# Reading the interface of a minibinder against signal peptidase I

Our target, signal peptidase I from Actinoplanes sp.: MLLSSCGVVNAVTGTKKYTQQSPSMGATIPVGSTVTADVVDPGDYRPTRGDIVVFQPPASWEIPAHVPFLKRVVAIGGDTVQCCDKQHRLLLDGKPAGEPYVEATADNPPFDKVTLGPDEIFILGDARAESGDSAEHGPVGSDTVIGVVRTD

Our starting design, a 91-residue minibinder: SEEEKYRKVSEKVLKVSRKVRKLLRENPSLKKLKKIFKKITKKLKLLLFPDPPGDPEADKIFREYTKKLKKINVKMKKLLKKVEKEVKKQQ

A model of the two together, with the target as the first chain:
Amino acid sequence: MLLSSCGVVNAVTGTKKYTQQSPSMGATIPVGSTVTADVVDPGDYRPTRGDIVVFQPPASWEIPAHVPFLKRVVAIGGDTVQCCDKQHRLLLDGKPAGEPYVEATADNPPFDKVTLGPDEIFILGDARAESGDSAEHGPVGSDTVIGVVRTD
Amino acid sequence: SEEEKYRKVSEKVLKVSRKVRKLLRENPSLKKLKKIFKKITKKLKLLLFPDPPGDPEADKIFREYTKKLKKINVKMKKLLKKVEKEVKKQQ
């Protein structure tokens, strides 16, 4: 049995720990903190709005190496998402989304309406000004998800 | 460690980036400098990732990303000086 504090899957619990190096999740997951994620086999993620996921960005994002990112699923297949209304809020299916984890709605980046396909998710960082995510790159496939962060 | 070097450089560049963002928000007329800032930060956002993979290539990734972050930090510091100079002209 292999036990590790970082970077290794705990085979007993099916979990992996991650240390956040990015400010993208703001106060929800501060830089330097460690979260535990339930490991998800490719294709097994069942999209749920509000999940914080570990996902492998697709090649179209052109990141220098294949490293995962941590982001919140704000929209799932069948949803329509756009930003922003007159109060600078994200619109989900034409209605303002309740996003209490976002400290500054003024930081929401504008983007044109996107209707998500059945296997797509729209992921955003909670610190909207400091996140490279679906607002800049569009939706990603739900099959890119490799873990779901435990919110305990 | 290589992770510690990466984290330290990340902190430095983020500190400078936030100073630039604050000045540009306070001075919306500086549209050209804001466009340069957005271009630099789009790249920066992709270099900040959680925990390395649990494999022997982790130190290589941290070394590669640290080099890229140092280059971005130079660009961001240069941008900060330009923004500060332009803000001073408008006072």
């Amino acid at each position: 049995m292999l036990l590790s504090s970082c970077g290794v899957v705990n085979a007993v619990t099916g979990t992996k720990k991650y240390t956040q190096q990015s400010p993208s999740m703001g106060a929800t997951i501060p830089v330097g903190s460690t979260v535990t994620a339930d490991v998800v086999d490719p294709g097994d993620y069942r999209p749920t709005r509000g999940d914080i996921v570990v996902f492998q960005p697709p090649a179209s994002w052109e990141i220098p190496a294949h490293v995962p990112f941590l982001k919140r699923v704000v929209a799932i297949g069948g949803d329509t998402v756009q930003c922003c209304d007159k109060q600078h809020r994200l619109l989900l299916d034409g209605k303002p989304a309740g996003e209490p984890y976002v400290e500054a709605t003024a930081d929401n980046p504008p983007f044109d309406k996107v209707t998500l396909g059945p296997d797509e998710i729209f992921i955003l960082g909670d610190a909207r000004a400091e996140s490279g995510d679906s607002a800049e790159h569009g939706p990603v496939g739900s099959d890119t998800v490799i873990g779901v962060v435990r919110t305990d | 460690s290589e992770e510690e070097k990466y984290r330290k450089v990340s902190e430095k560049v983020l500190k400078v980036s936030r100073k630039v963002r604050k000045l540009l928000r306070e001075n919306p007329s500086l549209k050209k400098l804001k466009k340069i800032f957005k271009k630099i930060t789009k790249k920066l956002k992709l270099l900040l990732f959680p925990d390395p993979p649990g494999d022997p290539e982790a130190d290589k990734i941290f070394r590669e990303y640290t080099k890229k972050l140092k280059k971005i930090n130079v660009k961001m510091k240069k941008l900060l000086k330009k923004v500060e100079k332009e803000v001073k002209k408008q006072q």

Every structure and binding outcome here was predicted by a computer model rather than measured.

Let's walk across the starting interface. The binder's first helix set E3, Y6 and R7 against target Q21, and R18, R21 and R25 against the acidic target residues E130 and D107. From the second helix, L46 reached into a largely hydrophobic target patch of W61, I63, F69 and H137. A loop and short strand then ran past target Y18 and T19, while the third helix covered target P64, A65 and V67.

## Trial 1: Y65H and K68M

Changing Y65H and K68M in the third helix was predicted to be helpful, and both were carried forward. Histidine stayed against target P64 but gave up tyrosine's contact and hydrogen bond with target A65. Methionine replaced lysine beside the same proline. An uncharged side chain may suit that nonpolar ring better, though we cannot credit either substitution alone.

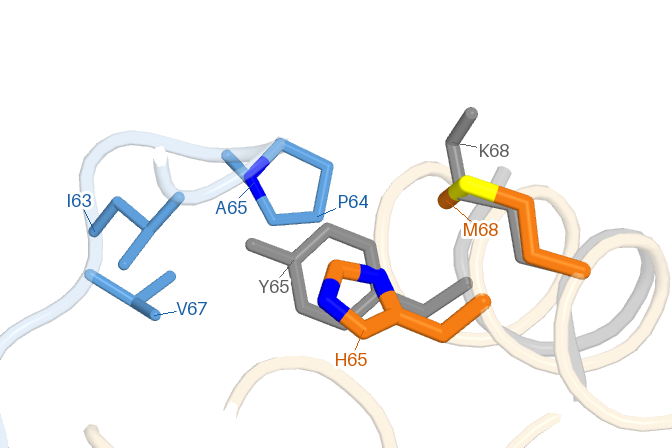
Y65H and K68M near target P64 and A65, with old side chains in gray, new ones in orange and target residues in blue. These views use one predicted model apiece and draw its polar contacts as dashes; the discussion ignores those that don't recur across predictions.

## Trial 2: R25H and L47D

R25H with L47D was expected to hurt badly, and the model could not place the binder reliably. Previously, binder R25 had formed a salt bridge with target D107, and binder L47 had rested against target P64. Shortening the first and charging the second plausibly undermined both interactions.

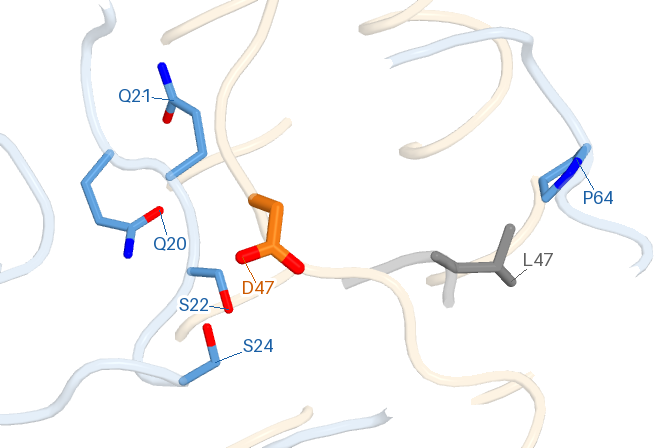
L47D laid onto the earlier design's pose, with target Q21, S22 and P64.

## Trial 3: R7I and H65Y

Next came R7I and H65Y, predicted to be very harmful. Tyrosine recovered its hydrogen bond to the backbone of target A65. Isoleucine touched target Q21 but could not hydrogen-bond to it as arginine had, and binder E3 lost its bond there too. Restoring an old contact did not guarantee a better design.

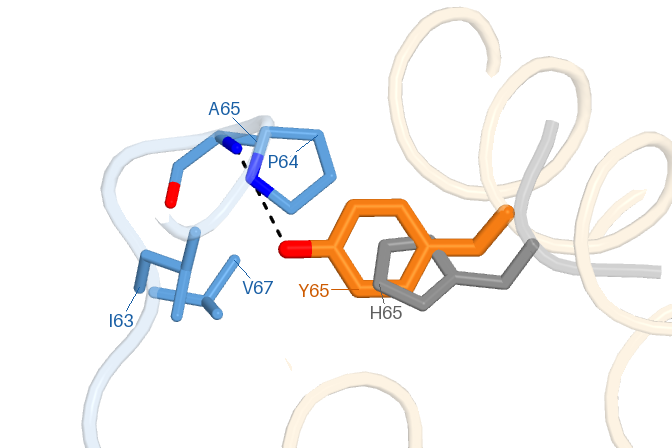
H65Y beside target I63, P64, A65 and V67.

## Trial 4: E3K and R7H

In the first helix, E3K and R7H were expected to hurt severely. Histidine preserved a hydrogen bond to target Q21, but lysine abandoned the glutamate's bond and found no lasting partner. Farther away, binder L46 lost target F69, so the disturbance may have spread beyond this helix.

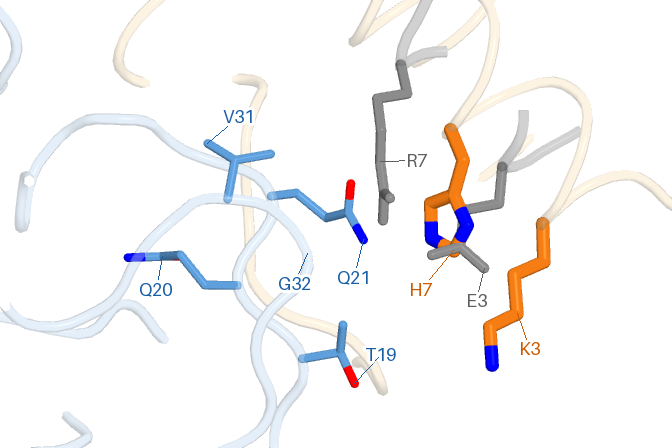
E3K and R7H near target Q20, Q21 and V31.

## Trial 5: L46V and L48N

The prediction for L46V with L48N was strongly harmful, with no trustworthy binding arrangement. Binder L46 had spanned target W61, I63 and F69, while binder L48 had only grazed target S22. Valine may be too short for that patch, although the asparagine could also have disturbed the loop.

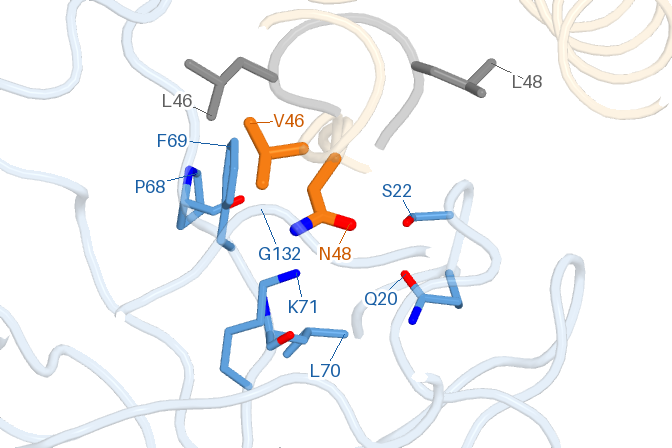
L46V and L48N laid onto the earlier design's pose, with target S22, F69 and L70.

## Trial 6: F49Q and H65F

Together, F49Q and H65F were predicted to be very harmful. Binder F49 had only brushed target S22 and F69, whereas glutamine lay against target V67 and F69. The new phenylalanine at 65 added target A65 to P64. These fuller contacts do not explain the result, though burying a polar amide can be costly.

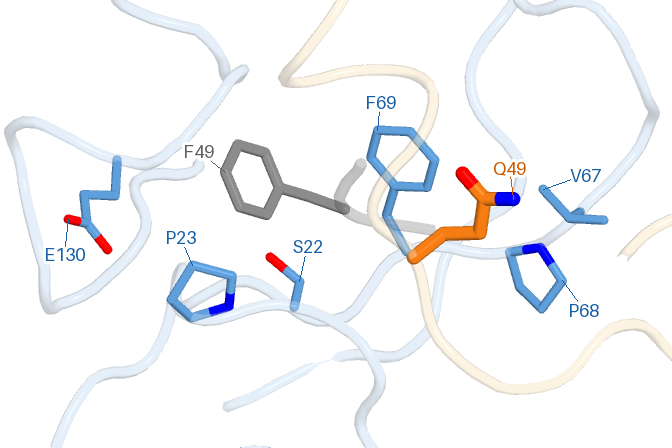
F49Q near target S22, V67 and F69.

## Trial 7: R18H and L46W

R18H and L46W were expected to hurt greatly, leaving the binder's position uncertain. Histidine is a short, mostly neutral replacement for the arginine that had paired with target E130. Tryptophan, meanwhile, may have crowded the space leucine occupied among target W61, I63 and F69.

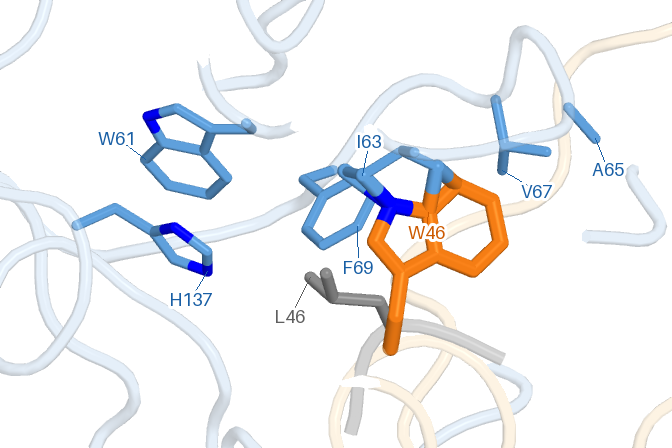
L46W with target W61, I63, F69 and H137.

## Trial 8: Y6V and R18M

With Y6V and R18M, the predicted effect was severely harmful, and no dependable complex emerged. Valine removed the ring that had leaned on target Q21, and methionine could not form a salt bridge with target E130. Both replacements of binder R18 thus accompanied large setbacks, suggesting that its charge mattered, though neither was tried alone.

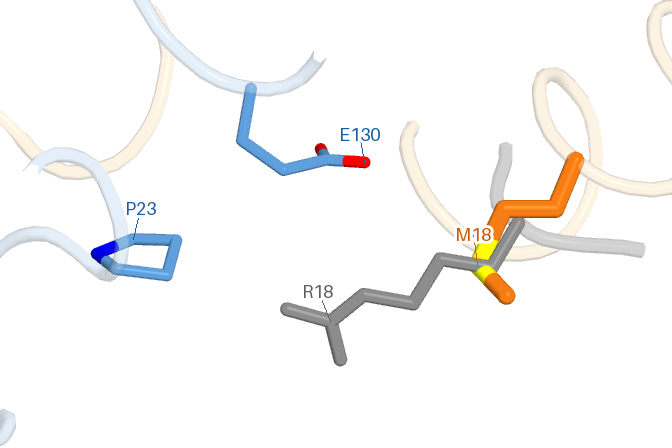
R18M near target P23 and E130.

## Trial 9: Y6L and F49Y

Y6L plus F49Y was predicted to be very harmful. Leucine did not maintain tyrosine's contact with target Q21. The new tyrosine at 49 settled against target V67 and F69, and binder D51 gained a hydrogen bond to target Q21. Those gains may not have repaid the loss at position 6.

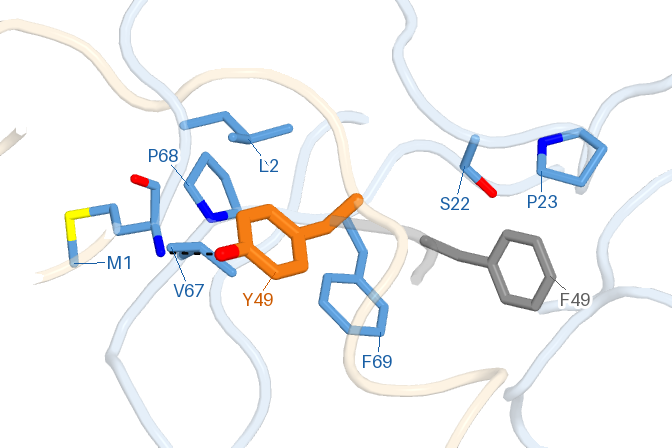
F49Y beside target V67, P68 and F69.

## Trial 10: R7L and L48F

Introducing R7L and L48F was expected to hurt badly, and the predicted placement became unreliable. Leucine could not supply arginine's hydrogen bond to target Q21, and phenylalanine added bulk to a loop position that had scarcely reached target S22. Either could have been responsible.

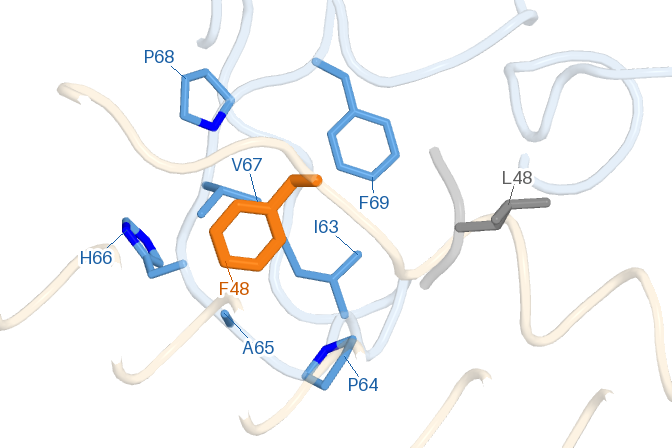
L48F laid onto the earlier design's pose, with target P64, V67 and F69.

## Trial 11: D51M and P53V

D51M and P53V, in and just after the binder's strand, were predicted to be helpful. In the best design so far, binder D51 had merely skimmed target P68, and binder P53 had no stable partner. Now M51 made a backbone hydrogen bond with target T19, while V53 bonded backbone to backbone with target V8 and K17 and nestled against K17 and Y18. Binder P50 also gained target Y18.

Why might that be? Proline lacks a backbone NH, whereas valine has one and favors extended conformations, so the pair plausibly improved strand pairing. Both substitutions were carried forward.

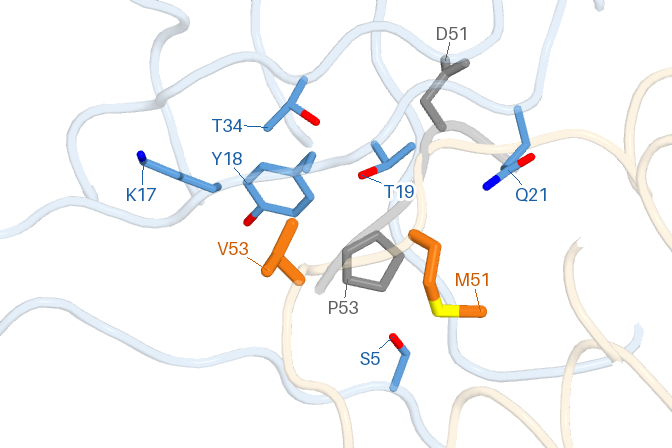
D51M and P53V near target K17, Y18 and T19, with the old binder laid onto the new pose.

## Trial 12: R7Q and M51F

Against this updated design, R7Q and M51F were expected to hurt. Glutamine kept the hydrogen bond to target Q21 but lost arginine's contact with target V31. Phenylalanine retained the backbone bond to target T19. With so little changed, the contacts leave the cause unclear.

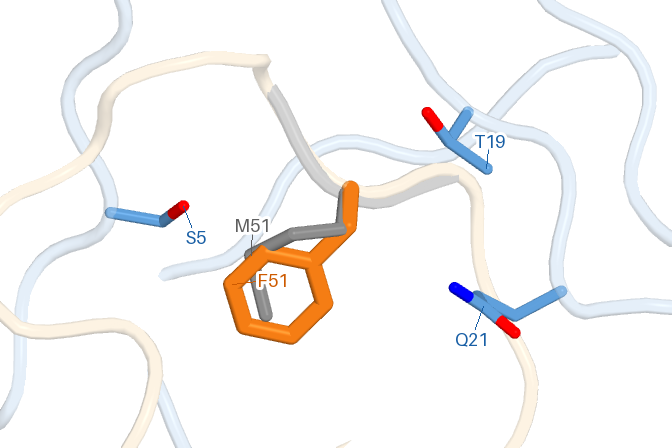
M51F near target S5, T19 and Q21.

## Trial 13: L14Y and L46N

L14Y with L46N was predicted to be harmful. Tyrosine kept target P23 and added a hydrogen bond to the backbone of target E130. Asparagine bonded to the backbone of target W61 and still touched I63, but no longer covered F69 or H137. New polar bonds apparently did not replace leucine's hydrophobic fit. Binder P52 and D55 also lost interactions with target S5.

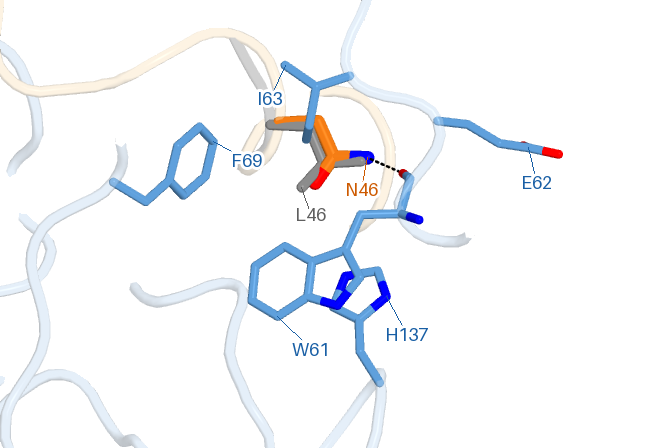
L46N among target W61, I63, F69 and H137.

## Trial 14: Y6M and K45G

The pair Y6M and K45G was expected to hurt. Methionine maintained contact with target Q21. Glycine, however, surrendered lysine's salt bridge to target E136 and its contacts with target E130, S131 and G132. Neighboring contacts shifted, with binder L46 losing target W61, perhaps because glycine loosened the helix.

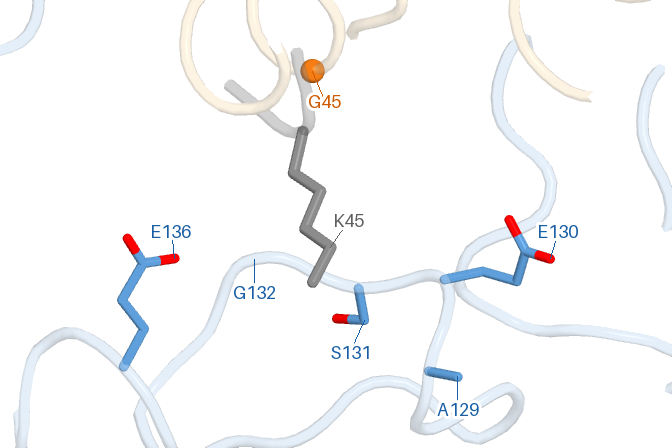
K45G near target E130, S131, G132 and E136.

## Trial 15: E3L and F49K

For E3L and F49K, the prediction was strongly harmful. Leucine lost the glutamate's hydrogen bond to target Q21. Lysine kept phenylalanine's contacts with target V67 and F69 and bonded to the backbone of target A65, but brought charge to a nonpolar surface. That mismatch may have contributed, and binder P50 also slipped away from target Y18.

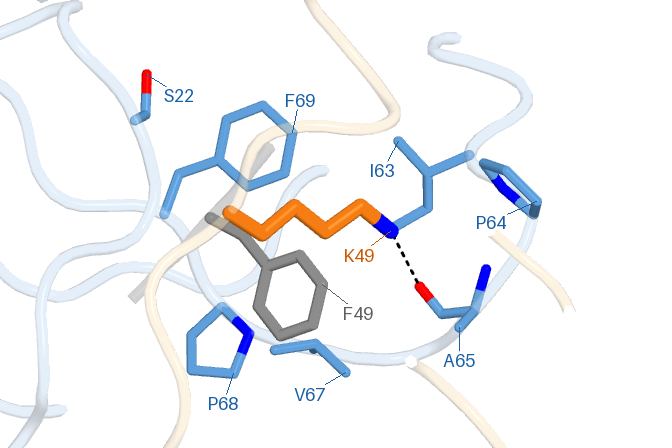
F49K near target A65, V67 and F69.

## Trial 16: R7K and E64Y

R7K and E64Y were predicted to be harmless, but brought no gain and were not kept. Lysine lost target V31 and the hydrogen bond to target Q21, while tyrosine traded the glutamate's contact with target L3 for P64. Either the effects offset each other, or arginine's contacts were dispensable here.

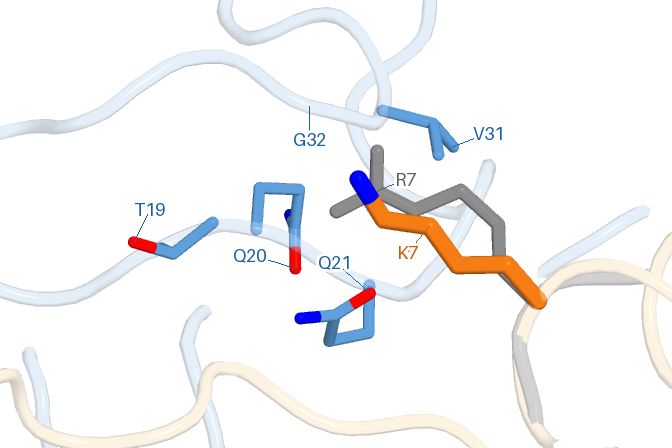
R7K near target Q21 and V31.

## Trial 17: E3D and D55E

Swapping acids with E3D and D55E was also predicted to be harmless, and the best design so far stood. The shorter aspartate hardly reached target Q21, and the longer glutamate let go of target S5 and C6. Binder F49 gained a backbone hydrogen bond with target Q21, which may have compensated.

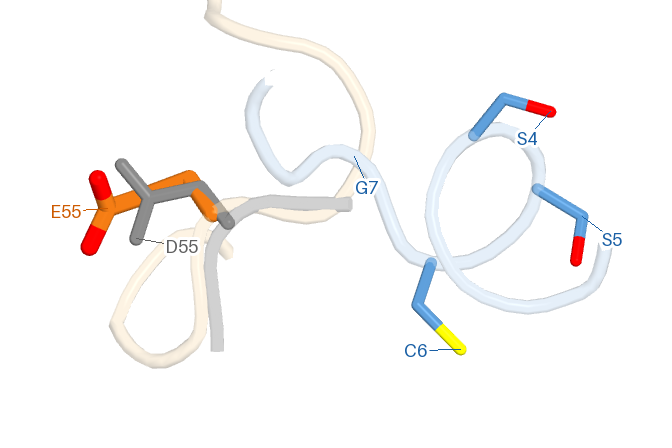
D55E beside target S5, C6 and G7.

## Trial 18: F49L and E64R

F49L and E64R were expected to hurt. Leucine kept target V67 and F69, while arginine left target L3 and bonded to the backbone of target P64. Binder P50 lost target Y18, and binder P52 lost target S5 and G7, hinting that the strand sat less snugly.

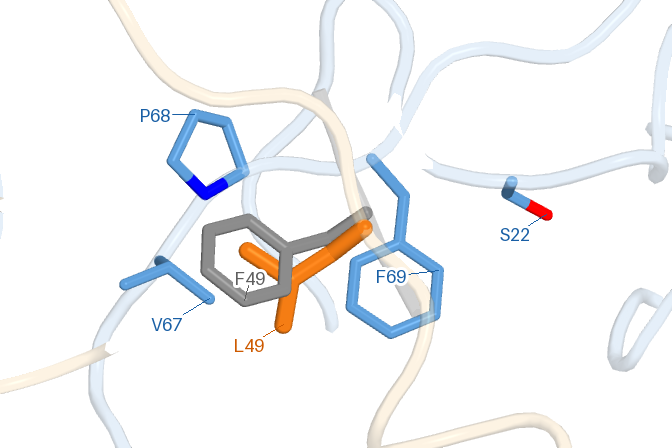
F49L beside target V67, P68 and F69.

## What this target wants from a binder

The best design came from trial 11 and carried Y65H, K68M, D51M and P53V. Its interface was confidently modelled, and its predicted binding was far better than at the start.

Its sequence: SEEEKYRKVSEKVLKVSRKVRKLLRENPSLKKLKKIFKKITKKLKLLLFPMPVGDPEADKIFREHTKMLKKINVKMKKLLKKVEKEVKKQQ

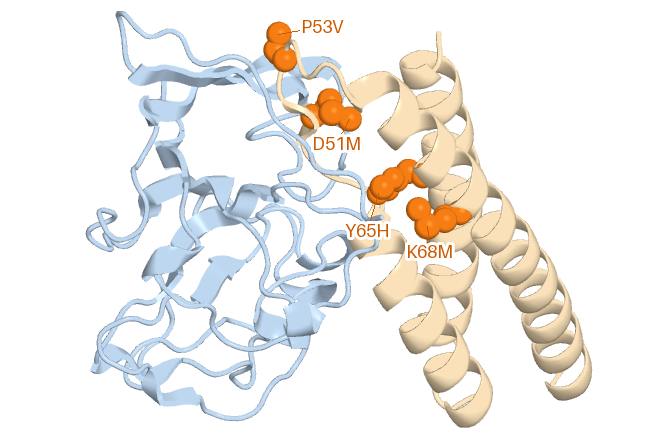
The whole final complex, with the target in pale blue, the binder in pale orange and side chains that differ from the start as orange spheres.

Because substitutions came in pairs, the lessons for single positions remain inferences. The predictions favored a binder strand able to pair with target K17 to T19, with methionine at 51 and valine at 53. They also favored histidine at 65 with methionine at 68 against target P64, leucine at 46 in the W61 and F69 patch, and phenylalanine at 49 beside target V67. Designs fared best with basic side chains retained at 18, 25 and 45, facing target E130, D107 and E136.

Around target Q21, the predictions favored tyrosine at binder position 6, an acid at 3 and a long basic residue at 7, although individual hydrogen bonds there could be spared. They disfavored pairs that put hydrophobic residues at 3 or 7, charge at 47 or 49, or a smaller, bulkier or polar side chain at 46, even when new contacts appeared.